# An antibody Fv against a Pseudomonas copper chaperone

The starting design is an antibody Fv that sits across a helix and the neighbouring loops of a copper chaperone from Pseudomonas.

Target: MHVIKVIGMSCAHCVSAIEAAVLKVDNRARVEVDLQAGEVRIDSAEVAAPFRAAIEQAGYTVGD

Starting design: VH: QVQLVQSGAEVKKPGSSVKVSCKASGGTFRSYAFHWVRQAPGQGLEWMGIILLISLKTYYNQRFKGRVTITADESTSTAYMELSSLRSEDTAVYYCARDAVPYSPNNYPLVWGQGTLVTVSS VL: DIVMTQTPLSLSVTPGQPASISCRSSQSLVNNQGYNLLHWYLQKPGQSPQLLIYEASKRASGVPDRFSGSGSGTDFTLKISRVEAEDVGVYYCMQTLQDPETFGQGTKLEIK

Predicted structure:
């Protein structure tokens, strides 16, 4: 389970973009986007780094 | 060419529910988001909510929270909106609309259904 | 919620004359990538809304070039350089930056 802080998510369209980015890294991942907390939760066997990179490439700032 | 065809007009009594369907044809269904928007007679447009077909997650206008449920059936390429506890002020034309771009944060409704009149009267 | 305020709420225009509609938002509509998520729709009598302008200034496919959009941040304008009879209807601005997505009140355009 990875929990990634993400800045700039304000709408459902952002959720769809992030879900697509995560599933491109691991098509078996389960992803939950919490718009209010600014968090992306990812259940995957992959390490966190490629998910962080994919979210940044989708145009979002990834926090610590 | 994508077309959205909605179910026919309905007359409902106060306190009942209505479920409107929106069938997509001629295009990809799974990669888009679908909006529901209503318009009371002589009034403006009001956004009700959206369903993301990649995950089937829904986001609602808080004004309607608790009364509106948006779902989709991928096998029939159909989205649904159900509004419960109907009141006379829910008399409106209900539209479905599909987003312009798959998986994009820069998006907007592009393809609109023909609208479904729901009349709530005793 | 982001409030969208249109002015005027109605216009009566002689064919061939220009028209201008203002839309103001209660907060900036610029997203983290620099796009203005403000769109314009026309609803002709008895029809569903149709997209005219997306992202403040980009004309949708099939929309005549007499329609143009401008503005940024909180102030946006739709212009029709020469109004035609087919332009009759209600014009709405819409923001898609923040849920809930919201529309302006509408501007009814009529022919004099």
């Amino acid at each position: 389970m990875h929990v990634i802080k993400v800045i700039g998510m304000s709408c459902a369209h952002c959720v769809s973009a992030i879900e697509a980015a995560v599933l491109k890294v691991d098509n078996r991942a389960r992803v939950e986007v919490d718009l209010q907390a600014g968090e992306v939760r990812i259940d995957s066997a992959e390490v966190a780094a490629p998910f962080r990179a994919a979210i940044e490439q989708a145009g979002y700032t990834v926090g610590d | 060419q994508v077309q959205l065809v909605q179910s026919g007009a309905e007359v409902k009594k106060p306190g009942s529910s209505v479920k409107v369907s929106c069938k997509a044809s001629g295009g990809t269904f799974r990669s888009y988001a679908f909006h529901w928007v209503r318009q009371a007679p002589g009034q403006g447009l009001e956004w009700m909510g959206i369903i993301l077909l990649i995950s089937l997650k829904t986001y609602y206008n808080q004004r309607f929270k608790g009364r509106v449920t948006i779902t989709a059936d991928e096998s029939t390429s159909t989205a649904y909106m159900e509004l419960s506890s109907l009141r006379s002020e829910d008399t409106a034309v209900y539209y479905c609309a599909r987003d312009a771009v798959p998986y994009s944060p820069n998006n907007y409704p592009l393809v609109w259904g023909q609208g479904t009149l729901v009349t709530v009267s005793s | 919620d982001i409030v969208m305020t249109q002015t005027p709420l109605s216009l009566s225009v002689t064919p061939g004359q220009p028209a201008s509609i203002s839309c103001r938002s209660s907060q900036s509509l610029v997203n983290n990538q620099g796009y203005n998520l403000l769109h314009w729709y026309l609803q002709k009598p008895g029809q569903s809304p149709q997209l005219l302008i997306y992202e403040a200034s980009k004309r949708a496919s099939g929309v005549p070039d007499r329609f143009s959009g401008s503005g940024s941040g909180t102030d946006f304008t739709l212009k029709i350089s020469r109004v035609e009879a087919e332009d009759v209807g209600v014009y709405y601005c819409m923001q898609t930056l923040q849920d809930p997505e919201t529309f302006g009140q509408g501007t009814k355009l009529e022919i004099k």

Binder residues carry H: for the heavy chain or L: for the light, and target residues have no prefix. Numbering is sequential along each chain. All structures and binding effects here are computed estimates that await experimental confirmation.

CDR-H2 lies along the helix from A12 to L23, while CDR-H3 touches H13, A17, A20 and Y60. The light chain hydrogen-bonds to the loops at S10, A58 and G59. Between the chains, H:D99 and L:E101 both hydrogen-bond to H13.

## The helix face and H13

Is predicted binding lower or higher after H:S55D and H:Y103P? Much lower. H:S55 hydrogen-bonds to E19 and H:Y103 rests on A20, but the variant cannot be placed reliably. Aspartate may repel E19, and proline removes an aromatic surface while constraining the loop.

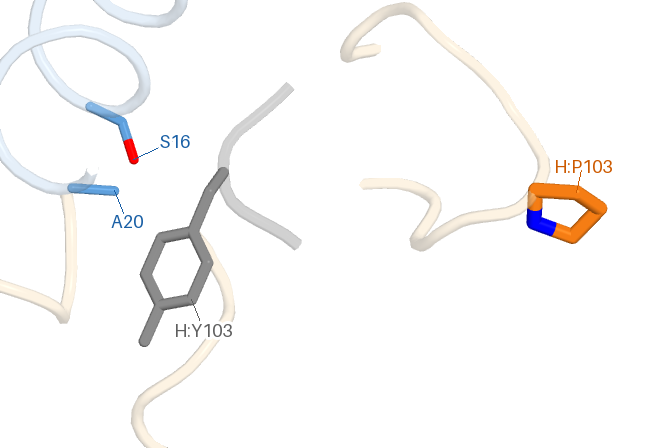
H:Y103P is overlaid on the earlier pose near S16 and A20, with the old side chain gray, the new one orange and target residues blue. These views use one predicted model apiece and draw its polar contacts as dashes; the description keeps to bonds found in a majority of the models.

Does the variant with H:I50L, H:Y59R and L:D99N retain less predicted affinity than the running best? Yes, far less. All three original residues meet A12, so together the mutations may disturb a close fit at the start of the helix. No dependable pose shows which matters.

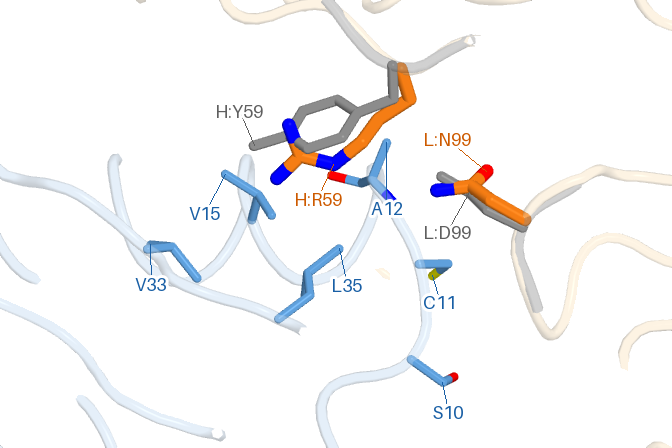
H:Y59R and L:D99N are overlaid on the earlier pose near S10, C11, A12 and V15.

Is the modelled effect of H:K57N, H:S104H and H:N107Y enhancing, neutral or detrimental? Strongly detrimental. The new geometry is uncertain, but asparagine cannot keep the salt bridge from H:K57 to E32, and two larger rings may crowd H13.

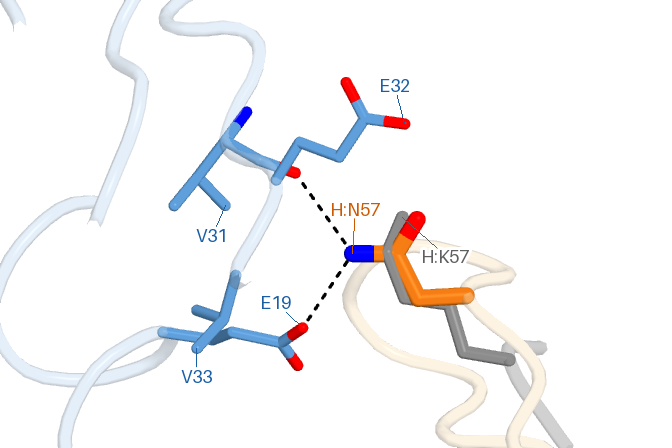
H:K57N is shown with E19, V31, E32 and V33.

True or false: H:D99S strengthens predicted binding? False; it gets much weaker. The aspartate hydrogen-bonds to H13, and without it the model finds no convincing placement. Serine is probably too short to take over, leaving this side of the histidine without an acidic partner.

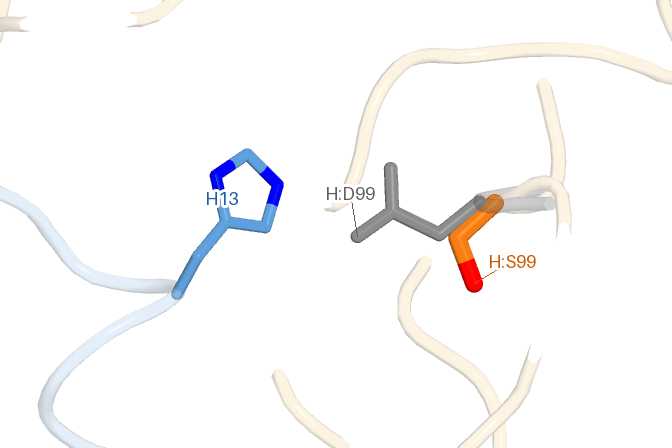
H:D99S is overlaid on the earlier pose beside H13.

With H:I54Y and L:L97R, is modelled binding tightened or loosened? Loosened, by the look of it. H:I54 lies against E19, A20 and L23, where tyrosine may be too bulky. L:L97 bonds to S10 through its backbone, and with the pose unresolved, arginine's contribution is unclear.

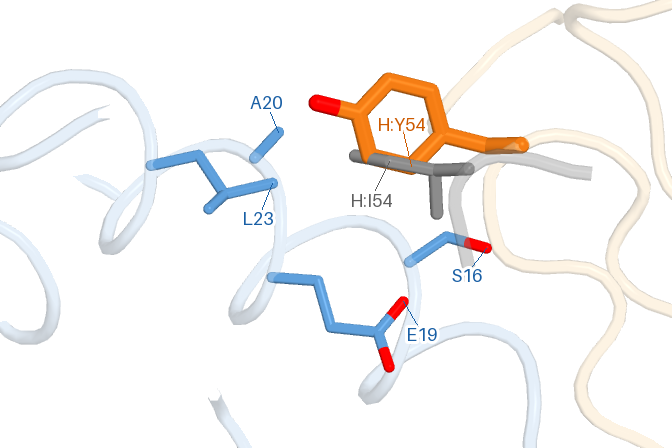
H:I54Y is shown with S16, E19, A20 and L23.

## The helix and its flanking loops

Is predicted binding lower or higher after H:A33D, H:L53A and H:P105Q? Higher, and this variant becomes the running best. H:D33 gains a hydrogen bond to S16 where alanine made no lasting contact. Proline touched A17 and Y60, whereas H:Q105 lies against C14 and Y60 and hydrogen-bonds to Y60 and the A58 backbone.

Position H:53 stays off the target, and H:I54 slips back from L23. The added polar contacts plausibly explain the gain, though no single mutation can claim it.

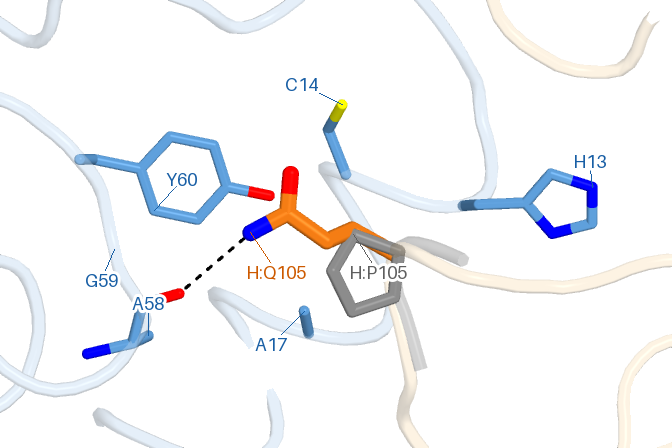
H:P105Q is shown with C14, A17, A58 and Y60.

Does the variant with H:I54T and L:D99E retain less computed affinity than the running best? Yes, it retains less. L:E99 still reaches C11 and A12 but loses the backbone-to-backbone bond with S10, perhaps because its extra length shifts the loop. H:T54 only grazes the helix, much as isoleucine did. Elsewhere, H:I50 loses contact with A12 and H:Y59 with V15.

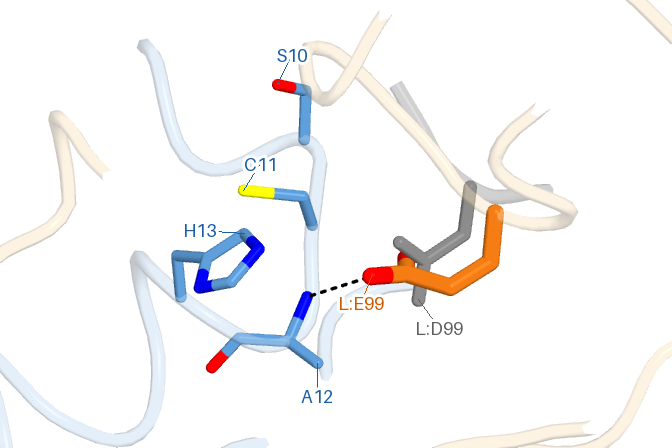
L:D99E is shown with S10, C11, A12 and H13.

Are H:Q105P and L:N32L predicted to be enhancing, neutral or detrimental? About neutral, so neither is kept. Proline returns to A17 and gives up glutamine's hydrogen bonds, while L:L32 trades a bond to the G59 backbone for packing against I7 and G8. Either these changes offset each other or neither matters much.

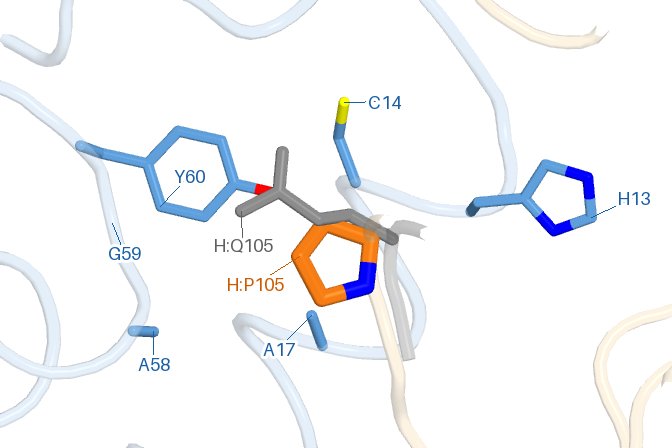
H:Q105P is shown with C14, A17, A58 and Y60.

True or false: H:D99S, H:S104Y and L:L97I strengthen modelled binding? False; it is essentially unchanged, and the running best stands. H:S99 loses the bond to H13, but H:D33 and H:H35 now each make one, apparently compensating. H:Y104 skims H13 and A17 as serine did, and L:I97 preserves the backbone bond to S10.

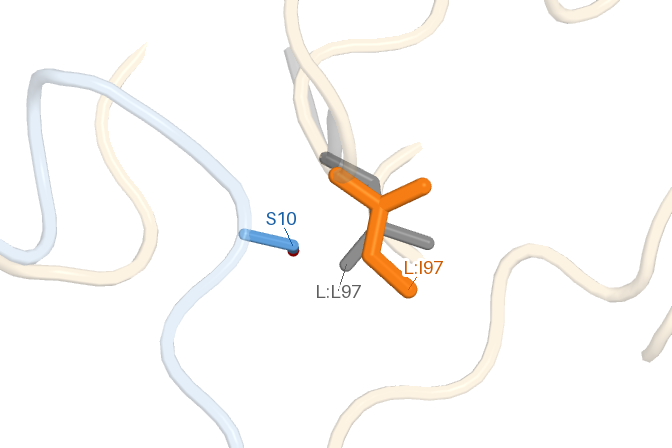
L:L97I is shown beside S10.

With L:L97N, is predicted binding tightened or loosened? Seemingly neither, and leucine stays. The bond to S10 persists, and L:N32 picks up contact with Y60. Because position L:97 binds through its main chain, swapping a greasy side chain for a polar one of similar size probably matters little.

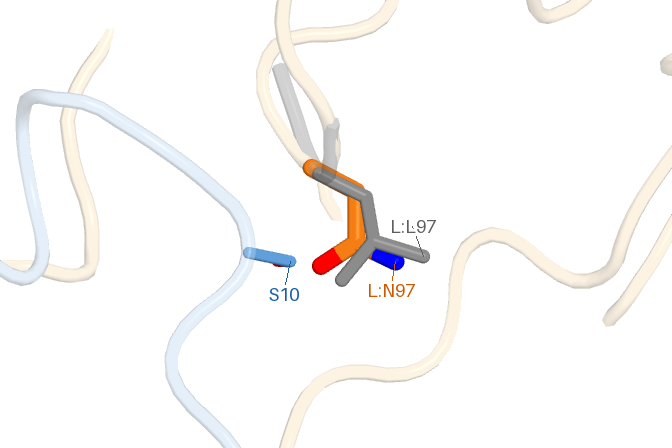
L:L97N is shown beside S10.

Is computed binding lower or higher after H:N107G, L:N32F and L:Q33N? Lower. H:G107 replaces packing against H13 with a backbone hydrogen bond. L:F32 gives up the G59 bond to lie on I7 and G8, while L:N33 bonds to the backbone of G59 instead of A58. These exchanges do not clearly explain the loss, though glycine may make CDR-H3 too flexible.

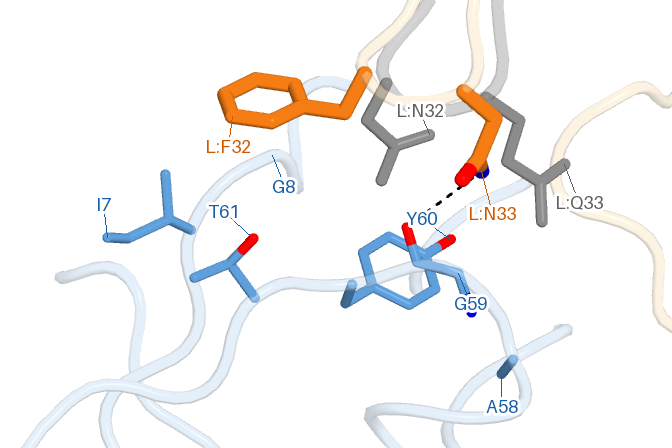
L:N32F and L:Q33N are shown with I7, G8, A58 and G59.

## The nonpolar patch at A12, V15 and A20

Does the variant with H:Y103I, H:Q105K and L:D99Q retain less predicted affinity than the running best? Yes, far less. Its placement is unreliable, so any cause is tentative. It removes the ring over A20, puts a charge where an amide bonded to A58 and Y60, and lengthens the side chain beside C11.

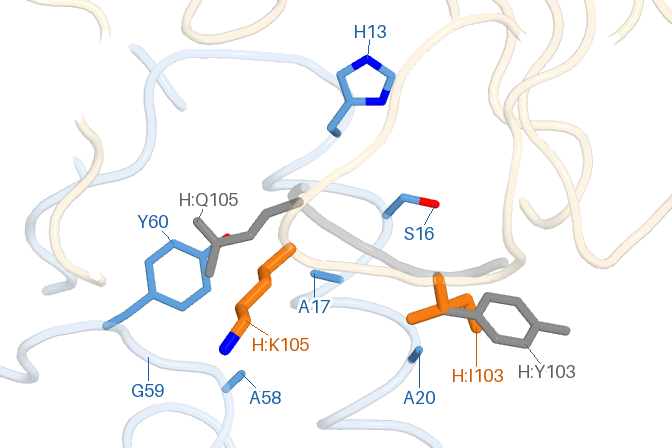
H:Q105K and H:Y103I are overlaid on the earlier pose near A20, A58 and Y60.

Is the computed effect of H:L52Q, H:Y103Q and H:S104E enhancing, neutral or detrimental? Severely detrimental. H:L52 covers A12 and V15, and H:Y103 covers A20, small nonpolar surfaces that probably suit glutamine poorly. Glutamate adds charge where serine only brushed the helix. No trustworthy pose emerges to separate these effects.

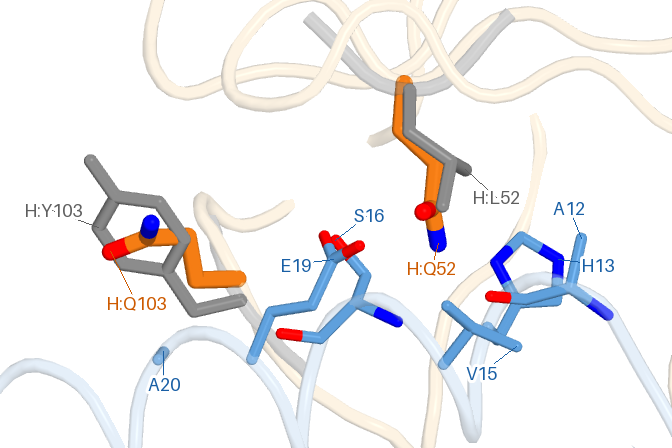
H:L52Q and H:Y103Q are overlaid on the earlier pose near A12, V15 and A20.

True or false: H:L52I strengthens predicted binding? False; it stays about the same, and leucine is retained. Isoleucine keeps the contact with A12 and exchanges V15 for S16, suggesting that this patch accepts either branching pattern in a medium-sized hydrophobic side chain.

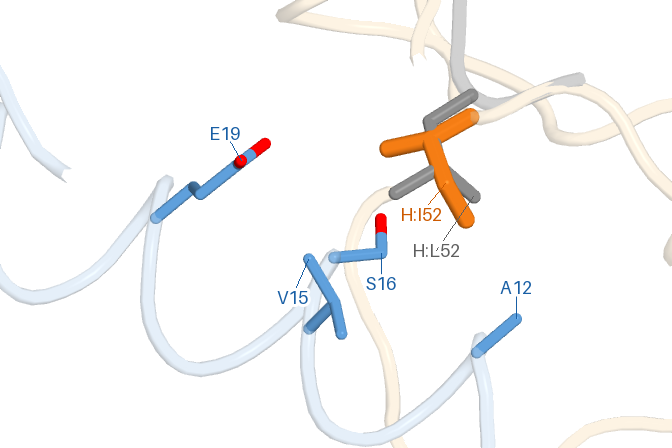
H:L52I is shown with A12, V15, S16 and E19.

With H:S55F, H:Y59W and L:L97I, is modelled binding tightened or loosened? Loosened, it appears. H:F55 lies against E19 and L23 but cannot replace serine's hydrogen bond to E19. H:W59 touches A12, V15 and L35 as tyrosine did, and L:I97 keeps its bond to S10.

Elsewhere, H:D33, H:I54 and H:K57 gain contacts along the helix, yet L:D99 loses its backbone bond to S10. The lost hydrogen bonds may outweigh what the larger rings bring.

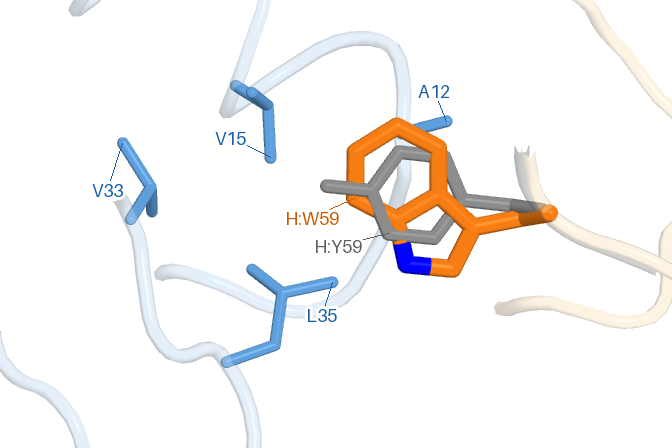
H:Y59W is shown with A12, V15, V33 and L35.

Is predicted binding lower or higher after H:L52Q, H:Y59M and H:Q105Y? Much lower. The new contacts cannot be assigned with confidence. Losing both leucine and tyrosine may uncover A12 and V15, and a rigid ring may not fit where glutamine reached C14 and Y60.

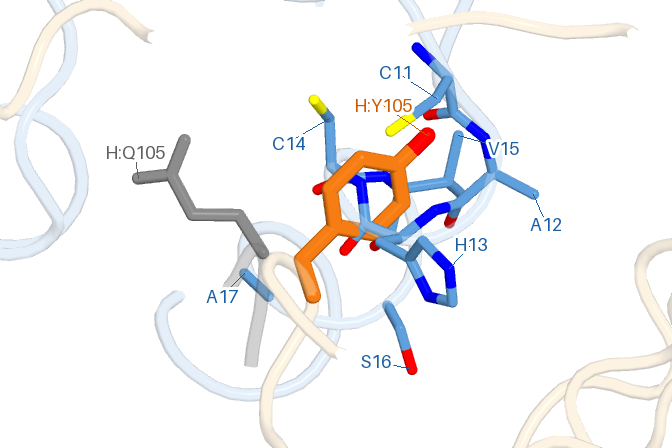
H:Q105Y is overlaid on the earlier pose beside the stretch from C11 to A17.

## The surroundings of H13 and A20

Does the H:D99S variant retain less predicted affinity than the running best? No, it holds more and becomes the running best. Serine hardly reaches H13, but H:D33 now presses against the histidine and hydrogen-bonds to it, while H:I54 gains contact with S16.

The same mutation is very costly in the starting design, which lacks H:D33. A likely reading is that H13 needs one heavy-chain carboxylate, while a second nearby brings repulsion or a burial cost. In the neutral trial that included H:D99S, the accompanying mutations may have masked this benefit.

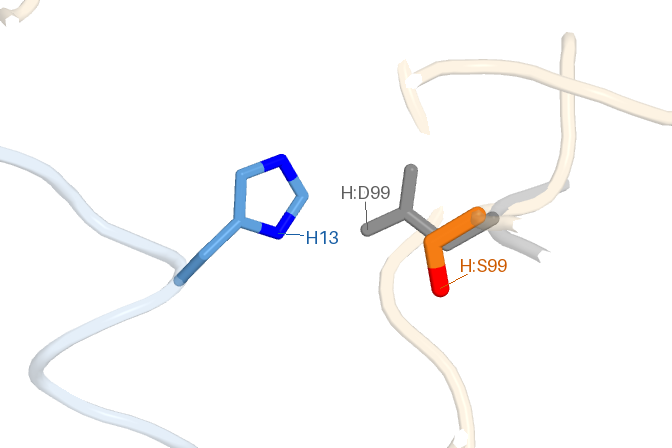
H:D99S is shown beside H13.

Is the modelled effect of H:H35S and H:Y103F enhancing, neutral or detrimental? Enhancing, and both are carried forward. H:S35 gives up a marginal contact with H13, and H:F103 covers A20 without tyrosine's hydroxyl. H:Q105 gains a bond to the G59 backbone, while H:I50 leaves A12. Extra room near H13 or a less polar ring could help, but the trial does not separate them.

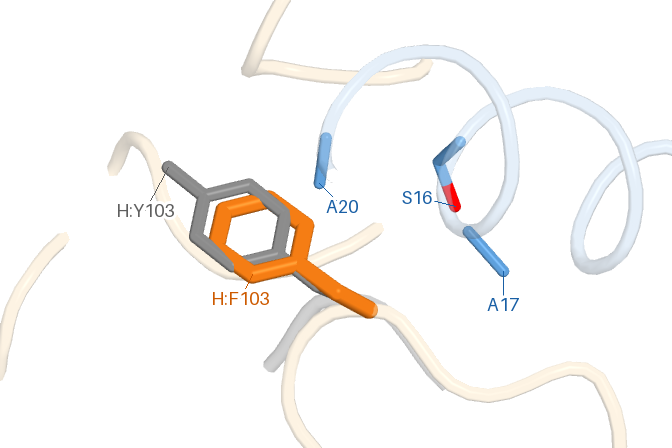
H:Y103F is shown with S16, A17 and A20.

## The whole interface

The best design overall carries H:A33D, H:H35S, H:L53A, H:D99S, H:Y103F and H:P105Q, with an unchanged light chain. It is predicted to bind far better than the start.

Final design: VH: QVQLVQSGAEVKKPGSSVKVSCKASGGTFRSYDFSWVRQAPGQGLEWMGIILAISLKTYYNQRFKGRVTITADESTSTAYMELSSLRSEDTAVYYCARSAVPFSQNNYPLVWGQGTLVTVSS VL: DIVMTQTPLSLSVTPGQPASISCRSSQSLVNNQGYNLLHWYLQKPGQSPQLLIYEASKRASGVPDRFSGSGSGTDFTLKISRVEAEDVGVYYCMQTLQDPETFGQGTKLEIK

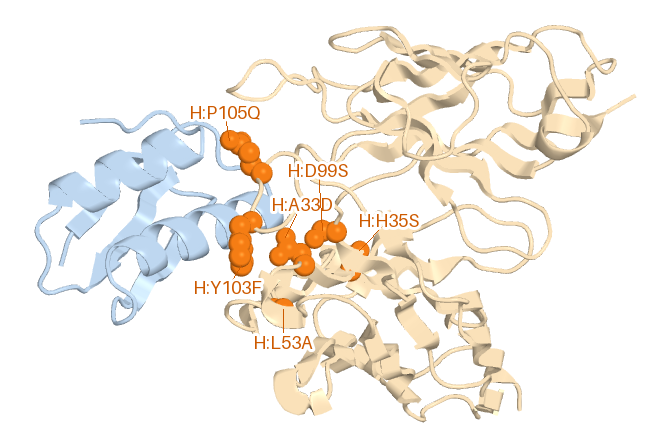
The final complex shows the target in pale blue, the binder in pale orange and side chains that differ from the start as orange spheres.

The predictions favor holding H13 with one acid from each chain, H:D33 and L:E101, with small residues at H:35 and H:99 and H:N107 against the ring. Along the helix, they favor aliphatic side chains at H:52 and H:54, tyrosine at H:59 over A12 and V15, and an aromatic ring at H:103 over A20.

Polar contacts secure the edges. H:S55 and H:K57 meet E19, H:Q105 and L:N32 bond to the G59 backbone, and L:D99 holds the stretch from S10 to A12. L:97 works through its backbone and tolerates some variety.

The predictions argue against leaving H13 without a heavy-chain acid. More tentatively, since these mutations come only in combinations, they disfavor glutamine at H:52, bulky rings at H:54 or H:55, losing the ring at H:103, and replacing L:D99 even with a close chemical relative.